# Reshaping a minibinder against an SCP-2 family protein

The target is an SCP-2 sterol transfer family protein from Myxococcota.

Target sequence: MDVKKIFEGMPSRYIKGSVDKATTYYFSIGDSKFTVKIDADAATVEQGKTVEKADVILKTTPALFEKMVLKGKAPGPIDIARGKIKTNDPMGLQKLRTMFDFKGL

Starting minibinder: SVEAAAVAAASPEDRRAERRVVRRFREPIERFGRRNGYTFPNGPNLVQLPRLFREHPWFMFDVVSKARFRLLGGEENFDAFWESIEDEQD

Modelled complex:
């Protein structure tokens, strides 16, 4: 799966009301970088780092990102030990599956 | 025991990686287990604590990642945390 296509689909796949407070995510997935701004009404995706601070930050590989977001699998100890995935809020990342309808991807 | 059997089912490489992470982040992992009612029948050790990765993978990911975030000073200096992440190889 192309990581860019996952992000491009987020606005149309967003389940309204999934957050009750505006929340900003920053993703550094391999060479791809995206800023996702989410509120009760919409999710918007911007390419690159468009904010100076985010609520949830994720740096990982495309493969781990797809496994976590599309398949709901947490990273294993090997990936964590080798530094393949870093975040300040893993539970915020787990919630992505409930905020977006990724079925069909 | 059931815990010993579950640990034995994991590959040697997975068990080694689990012990490495537990050794580095032992205190927050033990604290998580106790805070959430997890019982260590023979006391916590490098065999029993890695089992938490298989039984509670998202919570273990959460505990380790937040411990690293705090270790890097991210609660007090968010920009320094971002710089440390962006400077590392994928």
């Amino acid at each position: 799966m192309d990581v860019k296509k996952i992000f491009e689909g987020m606005p149309s796949r967003y389940i309204k009301g999934s957050v009750d407070k505006a929340t900003t995510y920053y993703f550094s997935i391999g060479d791809s970088k995206f800023t996702v701004k989410i509120d009760a009404d919409a999710a918007t995706v911007e390419q690159g780092k468009t904010v100076e601070k985010a609520d949830v930050i994720l740096k990982t590989t495309p493969a781990l990102f797809e496994k976590m977001v599309l398949k709901g699998k947490a990273p294993g100890p090997i990936d964590i030990a080798r530094g393949k995935i870093k975040t300040n809020d893993p539970m915020g990342l787990q919630k992505l599956r409930t905020m977006f309808d990724f079925k069909g991807l | 025991s059931v815990e010993a059997a579950a640990v034995a089912a994991a590959s040697p490489e997975d068990r080694r990686a689990e012990r490495r992470v537990v050794r580095r982040f032992r205190e927050p992992i033990e604290r998580f287990g106790r805070r959430n009612g997890y019982t260590f029948p023979n006391g916590p050790n490098l065999v029993q604590l890695p089992r938490l990765f298989r039984e509670h993978p998202w919570f273990m990911f959460d505990v380790v990642s937040k411990a690293r975030f705090r270790l890097l000073g991210g609660e007090e200096n968010f920009d320094a945390f971002w710089e440390s992440i962006e400077d590392e190889q994928d």

Every verdict on binding here rests on a computed assessment of predicted structures, with nothing measured.

## Helices 2 and 4

What happens when the starting binder takes W58I and E88D?

Prediction: The pair is computed to be strongly unfavorable. In binder helix 4, W58 rests against target M68, K73, A74 and Q94 and hydrogen bonds to the backbone of G72, while binder E88 only grazes target K59. The mutant cannot be placed reliably on the target. Losing the broad indole ring is the likelier cause, though the replacements are not separated. The start remains the current lead.

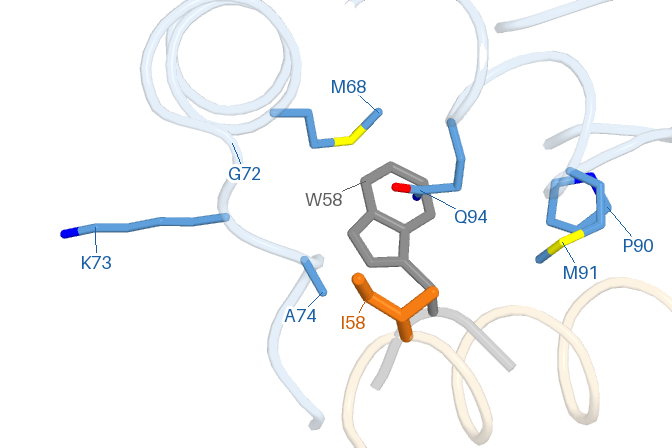
W58I near target M68, G72, K73, A74 and Q94, with the old side chain gray, the new one orange and target residues blue. In every panel, a dashed line is a polar contact in that particular model; only those that persist from model to model count as bonds in the text.

How does the binder fare with A17Y in helix 2 and S65A in helix 4?

Prediction: This mutant is computed to be unfavorable. Binder A17 fits against target P77 and I78, whereas the bulkier tyrosine only brushes A81. Without its hydroxyl, binder position 65 keeps target P90 but loses T87. The salt bridge from binder E13 to target R82 also goes. Either replacement could be responsible.

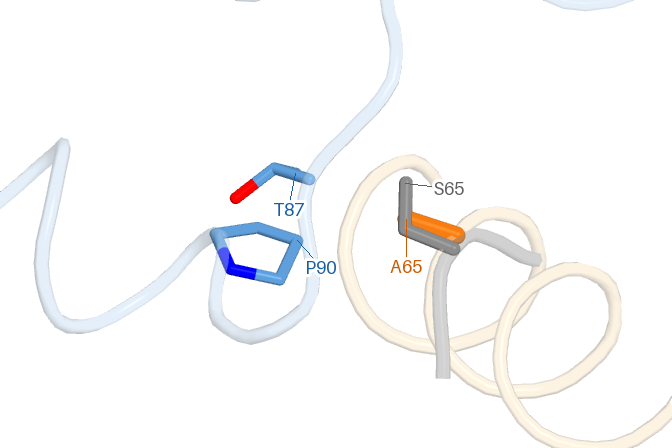
S65A beside target T87 and P90.

What does F69S do on its own?

Prediction: Its computed effect is strongly unfavorable. F69, in binder helix 4, lies against target N88, and with serine there the model finds no dependable arrangement of the complex. That modest contact hardly explains so large an effect, so the ring may also support the binder's own fold.

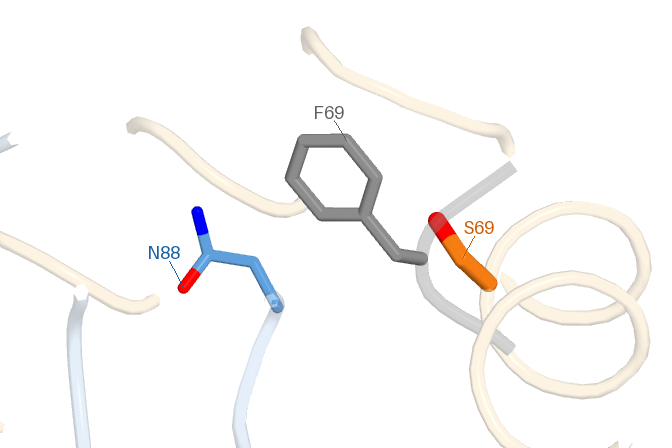
F69S by target N88, with the mutant laid onto the earlier design's pose.

And E18L in helix 2, together with F78M in helix 5?

Prediction: The combination is computed to be strongly favorable and becomes the current lead. Binder E18 reaches only target P77, but leucine covers P77, I78 and A81, a nonpolar patch that plausibly suits a hydrocarbon better than a charge. Binder M78 keeps the phenylalanine's contact with target I57 and gives up K53. The contacts point toward L18, although the credit belongs to the pair.

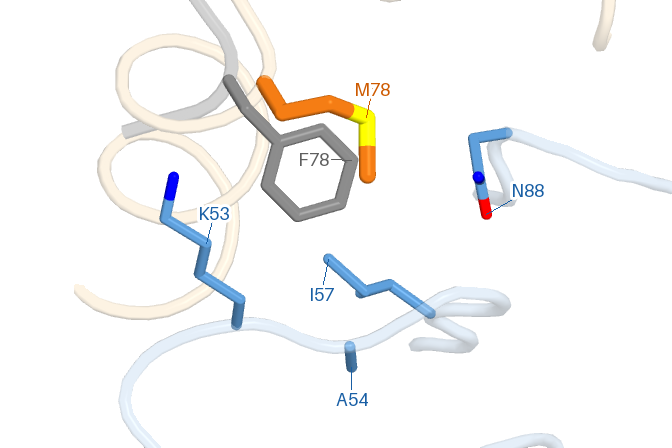
F78M among target K53, A54, I57 and N88.

What follows from making W58Q and F61V in helix 4?

Prediction: Together they are computed to be strongly unfavorable. In the current lead, both rings touch target M68 and P75, with F61 extending to target I85, T87 and P90. The mutant has no trustworthy placement, so its contacts are unknown. A polar glutamine and a short valine probably cannot cover this largely hydrophobic surface.

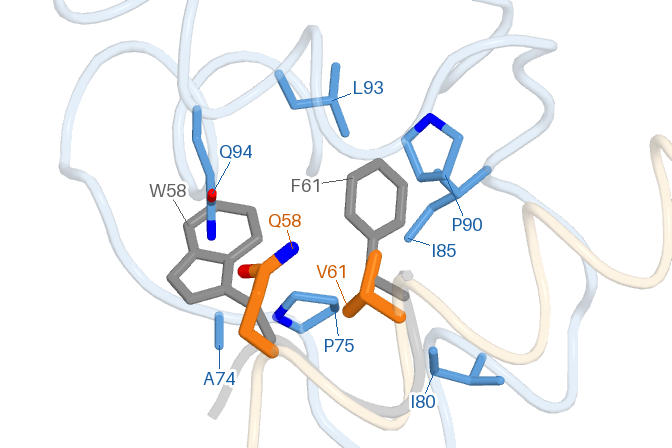
W58Q and F61V with target A74, P75, I80, I85, P90 and Q94.

## Helices 5 and 2

Where do M78Q and F81Y, both in helix 5, leave the design?

Prediction: They are computed to be about neutral, and the current lead stays. Binder position 78 trades target I57 for K53 and a hydrogen bond to the backbone of A54. The new tyrosine holds target I57 but loses T87 and N88, while binder D79 gains a salt bridge to target K49. Polar gains may offset the lost packing.

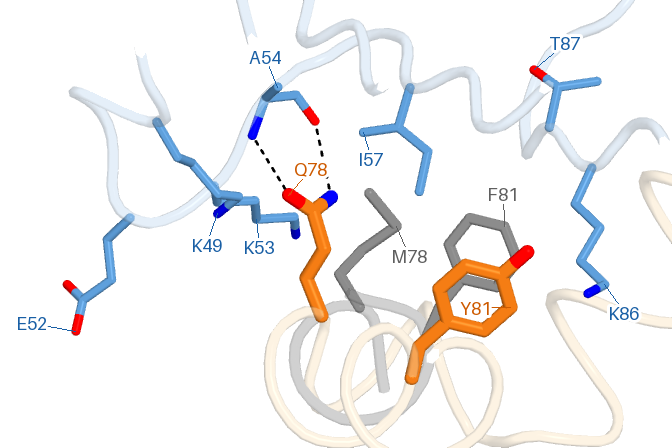
M78Q and F81Y near target K49, K53, A54, I57 and T87.

What about V21M paired with W82L?

Prediction: This mutant is computed to be favorable and takes over as the current lead. In binder helix 2, the longer methionine adds target I80 to valine's contact with A81. In helix 5, leucine gives up the tryptophan's contacts with target K49 and V51 through A54, keeps Y26 and I57, and gains K59 and K86. The whole binder shifts, bringing its F53 against target I80 too. Better burial of I80 may contribute, but neither replacement is tested alone.

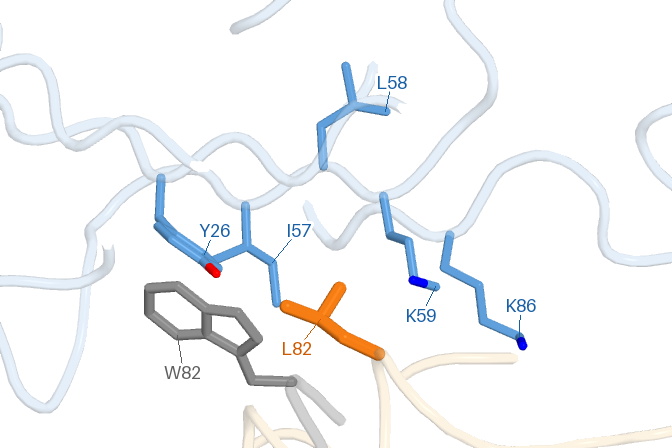
W82L among target Y26, I57, K59 and K86, with the old binder laid onto the new pose.

Does E13W in helix 2 make a difference?

Prediction: The computed effect is neutral, and the replacement is not kept. By now binder E13 has no consistent partner. Tryptophan brings a backbone hydrogen bond to target R82, but no packing for its ring, and binder M21 loses target I80.

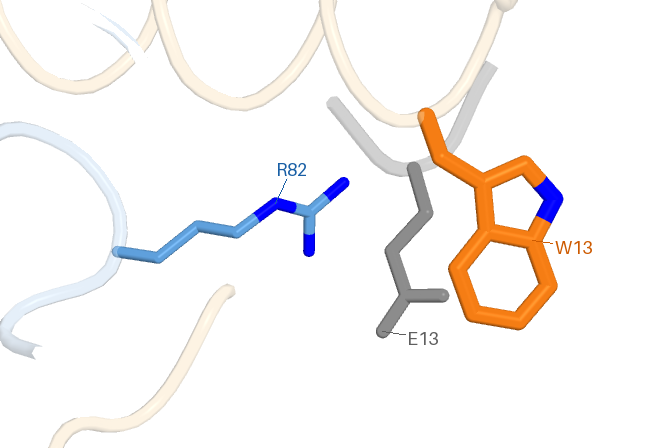
E13W next to target R82.

How does the same helix respond to L18Y?

Prediction: Tyrosine is computed to be strongly unfavorable. It retains leucine's contacts with target P77 and I78 but loses A81, and the binder shifts. Binder W58 comes off target P90, and binder F61 off target M68. The larger ring seems to fit this patch only at a cost to helix 4.

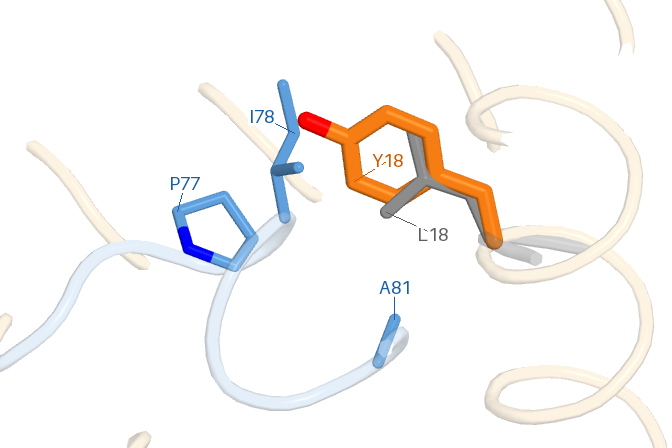
L18Y against target P77, I78 and A81.

## Across helices 3, 4 and 5

What comes of combining F61M with F81Q?

Prediction: The outcome is computed to be strongly unfavorable. Methionine at binder position 61 keeps target P75, I80 and P90 but loses M68, I85 and T87. Binder F81 sits against target I57, K86 and T87, whereas glutamine merely skims K86. Both sites lose aromatic coverage, and both may share the blame.

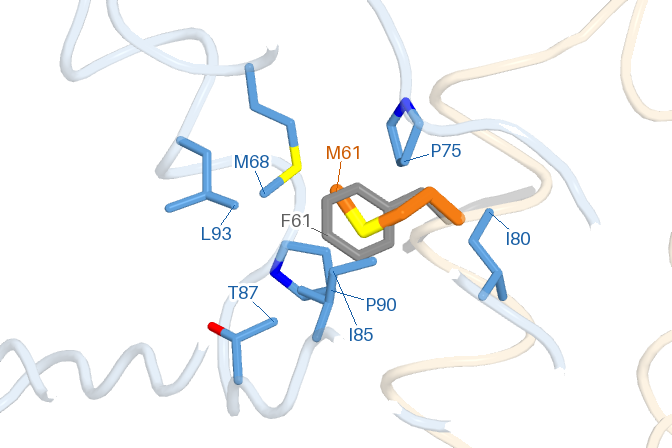
F61M surrounded by target M68, P75, I80, I85, T87 and P90.

How do F53S and E83D compare with the current lead?

Prediction: They are computed to be unfavorable. In binder helix 3, F53 covers target P77 and I80, and serine holds neither. In helix 5, E83 forms a salt bridge with target K59, which aspartate scarcely reaches despite carrying the same charge. Both new side chains appear too short.

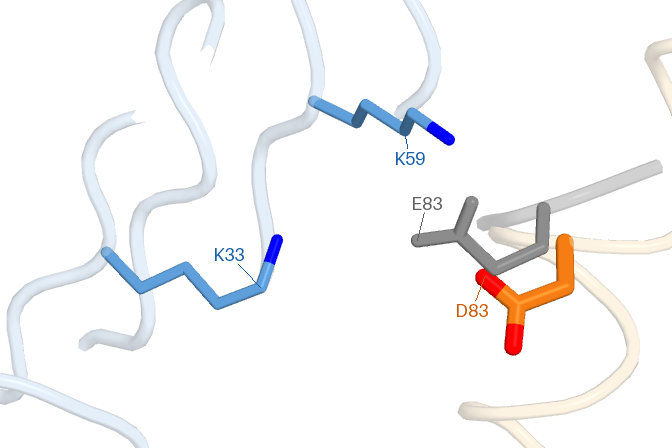
E83D with target K33 and K59.

What if K66N accompanies F81Y?

Prediction: This pairing is computed to be unfavorable. Binder K66 lightly touches target N88 and D89, while asparagine settles against P90. Tyrosine at binder position 81 keeps target K86 but loses I57 and T87. T87 is lost in both mutants carrying F81Y, hinting that the hydroxyl is awkward here, though neither isolates it.

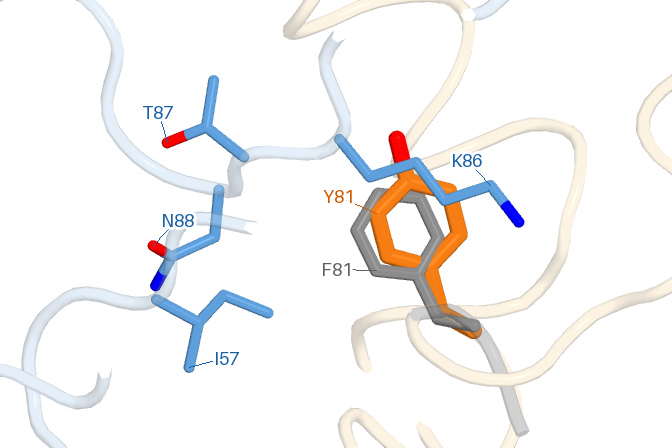
F81Y beside target I57, K86, T87 and N88.

## Helices 6 and 4

What is the effect of E86D in helix 6?

Prediction: It is computed to be neutral, leaving the current lead in place. Binder E86 forms a salt bridge with target K86, and the shorter aspartate leans on target R82 instead. That particular bridge appears dispensable.

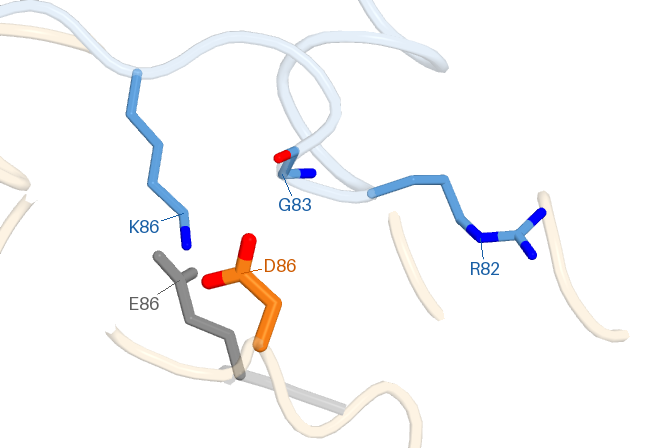
E86D near target R82, G83 and K86.

And P57Q in helix 4?

Prediction: Here too the computed result is neutral, so proline stays. Either side chain makes only glancing contact with target A74, which probably leaves little to gain or lose.

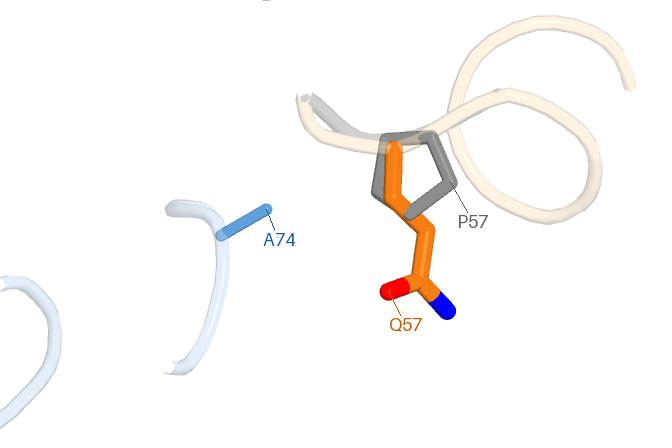
P57Q beside target A74.

How does helix 4 take W58T with D62I?

Prediction: The mutant is computed to be unfavorable. Threonine only grazes target A74 and Q94, giving up the tryptophan's broad packing and its hydrogen bond to target G72. Isoleucine keeps the contacts of binder D62 with target P90 and M91 while removing a negative charge close to target D89. Any relief from that repulsion seems outweighed by the missing ring.

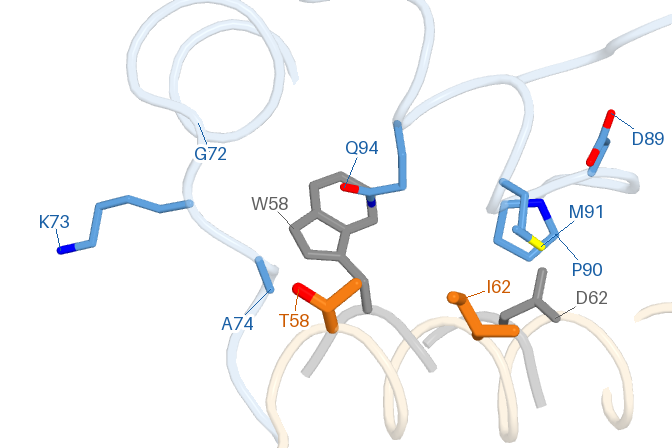
W58T and D62I with target G72, A74, D89, P90, M91 and Q94.

## Helices 5 and 3

What does F81R do alone?

Prediction: Arginine is computed to be unfavorable. It finds no lasting partner where phenylalanine lies against target I57, K86 and T87. A positive charge probably suits neither the isoleucine nor the lysine. Glutamine and tyrosine also lose contacts here, suggesting that the site prefers a plain nonpolar ring.

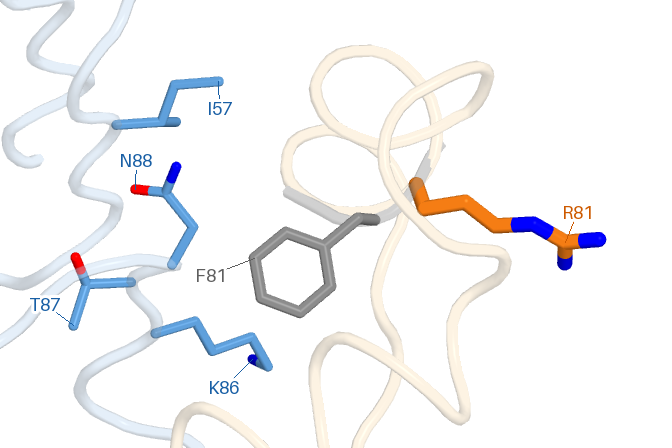
F81R near target I57, K86, T87 and N88.

What changes with P50L in helix 3?

Prediction: The replacement is computed to be favorable, and this mutant becomes the current lead. Binder P50 makes no stable contact, whereas leucine reaches target P77, joining binder L18 and F53 around it. Extra hydrophobic coverage is a reasonable explanation, and removing a proline may also steady the helix.

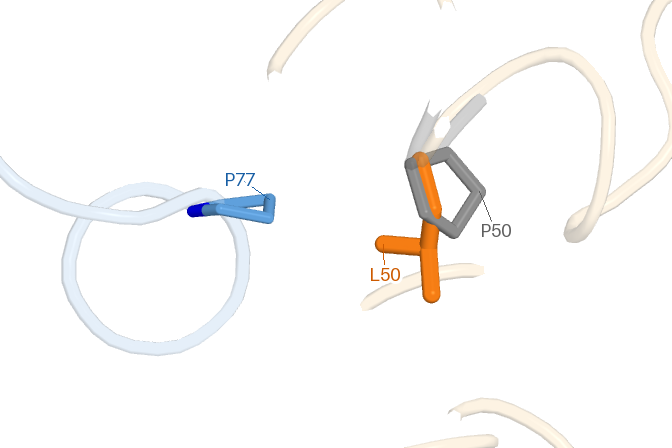
P50L next to target P77.

## Around target R82 and M91

How do A17E and D87W fare together?

Prediction: Their computed effect is neutral, and neither is kept. Glutamate at binder position 17 keeps alanine's contact with target R82 but loses A81. In helix 6, D87 just brushes target R82, while tryptophan rests on G83. Binder K66 also loses a salt bridge to target D89, so gains and losses may cancel.

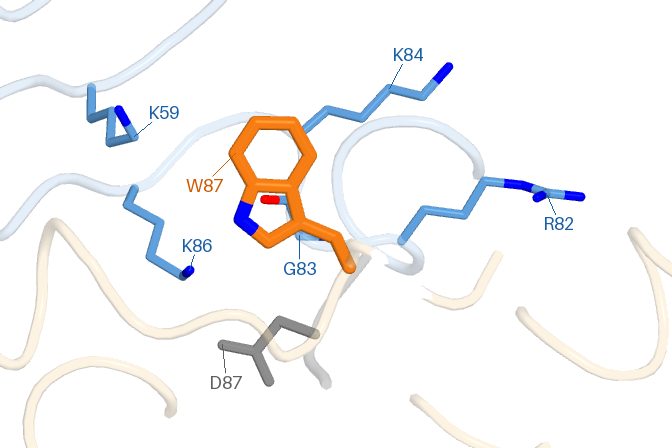
D87W near target R82, G83 and K86, with the old binder laid onto the new pose.

What happens with F59E and E88A?

Prediction: The pair is computed to be neutral, and the current lead stands. In binder helix 4, F59 lies against target M91, which glutamate hardly reaches. Binder position 88 has no regular partner before or after. The F59 ring apparently contributes little.

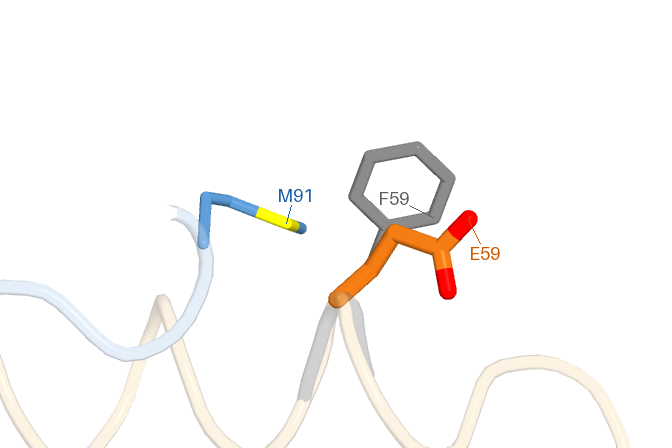
F59E beside target M91.

## What this target wants from a binder

The best design overall carries E18L, V21M, P50L, F78M and W82L. It is computed to be strongly favorable relative to the start, and its interface is predicted with confidence.

Final sequence: SVEAAAVAAASPEDRRALRRMVRRFREPIERFGRRNGYTFPNGPNLVQLLRLFREHPWFMFDVVSKARFRLLGGEENMDAFLESIEDEQD

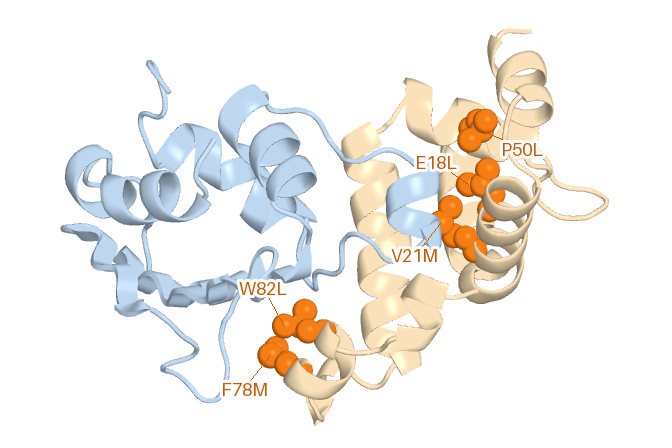
The whole final complex, with the target pale blue, the binder pale orange and side chains that differ from the start as orange spheres.

The predictions favor an aromatic core on binder helix 4, with W58 and F61 spread over the target surface around M68 and P90. Every mutant that replaces either ring fares worse, though each carries a second replacement. Single replacements support keeping binder F69, beside target N88, and binder F81, against target I57, K86 and T87.

Around that core, the predictions favor medium-sized nonpolar side chains. Binder L18, M21 and L50 join F53 over target P77, I78, I80 and A81, while binder M78 and L82 meet target I57. Of the retained replacements, only P50L shows its benefit in isolation. Binder E83 adds a salt bridge to target K59 that aspartate does not preserve.

The predictions argue against shrinking the core rings, putting a charge at binder position 81, or crowding position 18 with tyrosine. Binder positions 13, 57, 59, 86 and 87 tolerate the replacements tried without improving, as does alanine at 88. Modelled binding appears to depend mostly on nonpolar side chains sized to fit their patch of the target.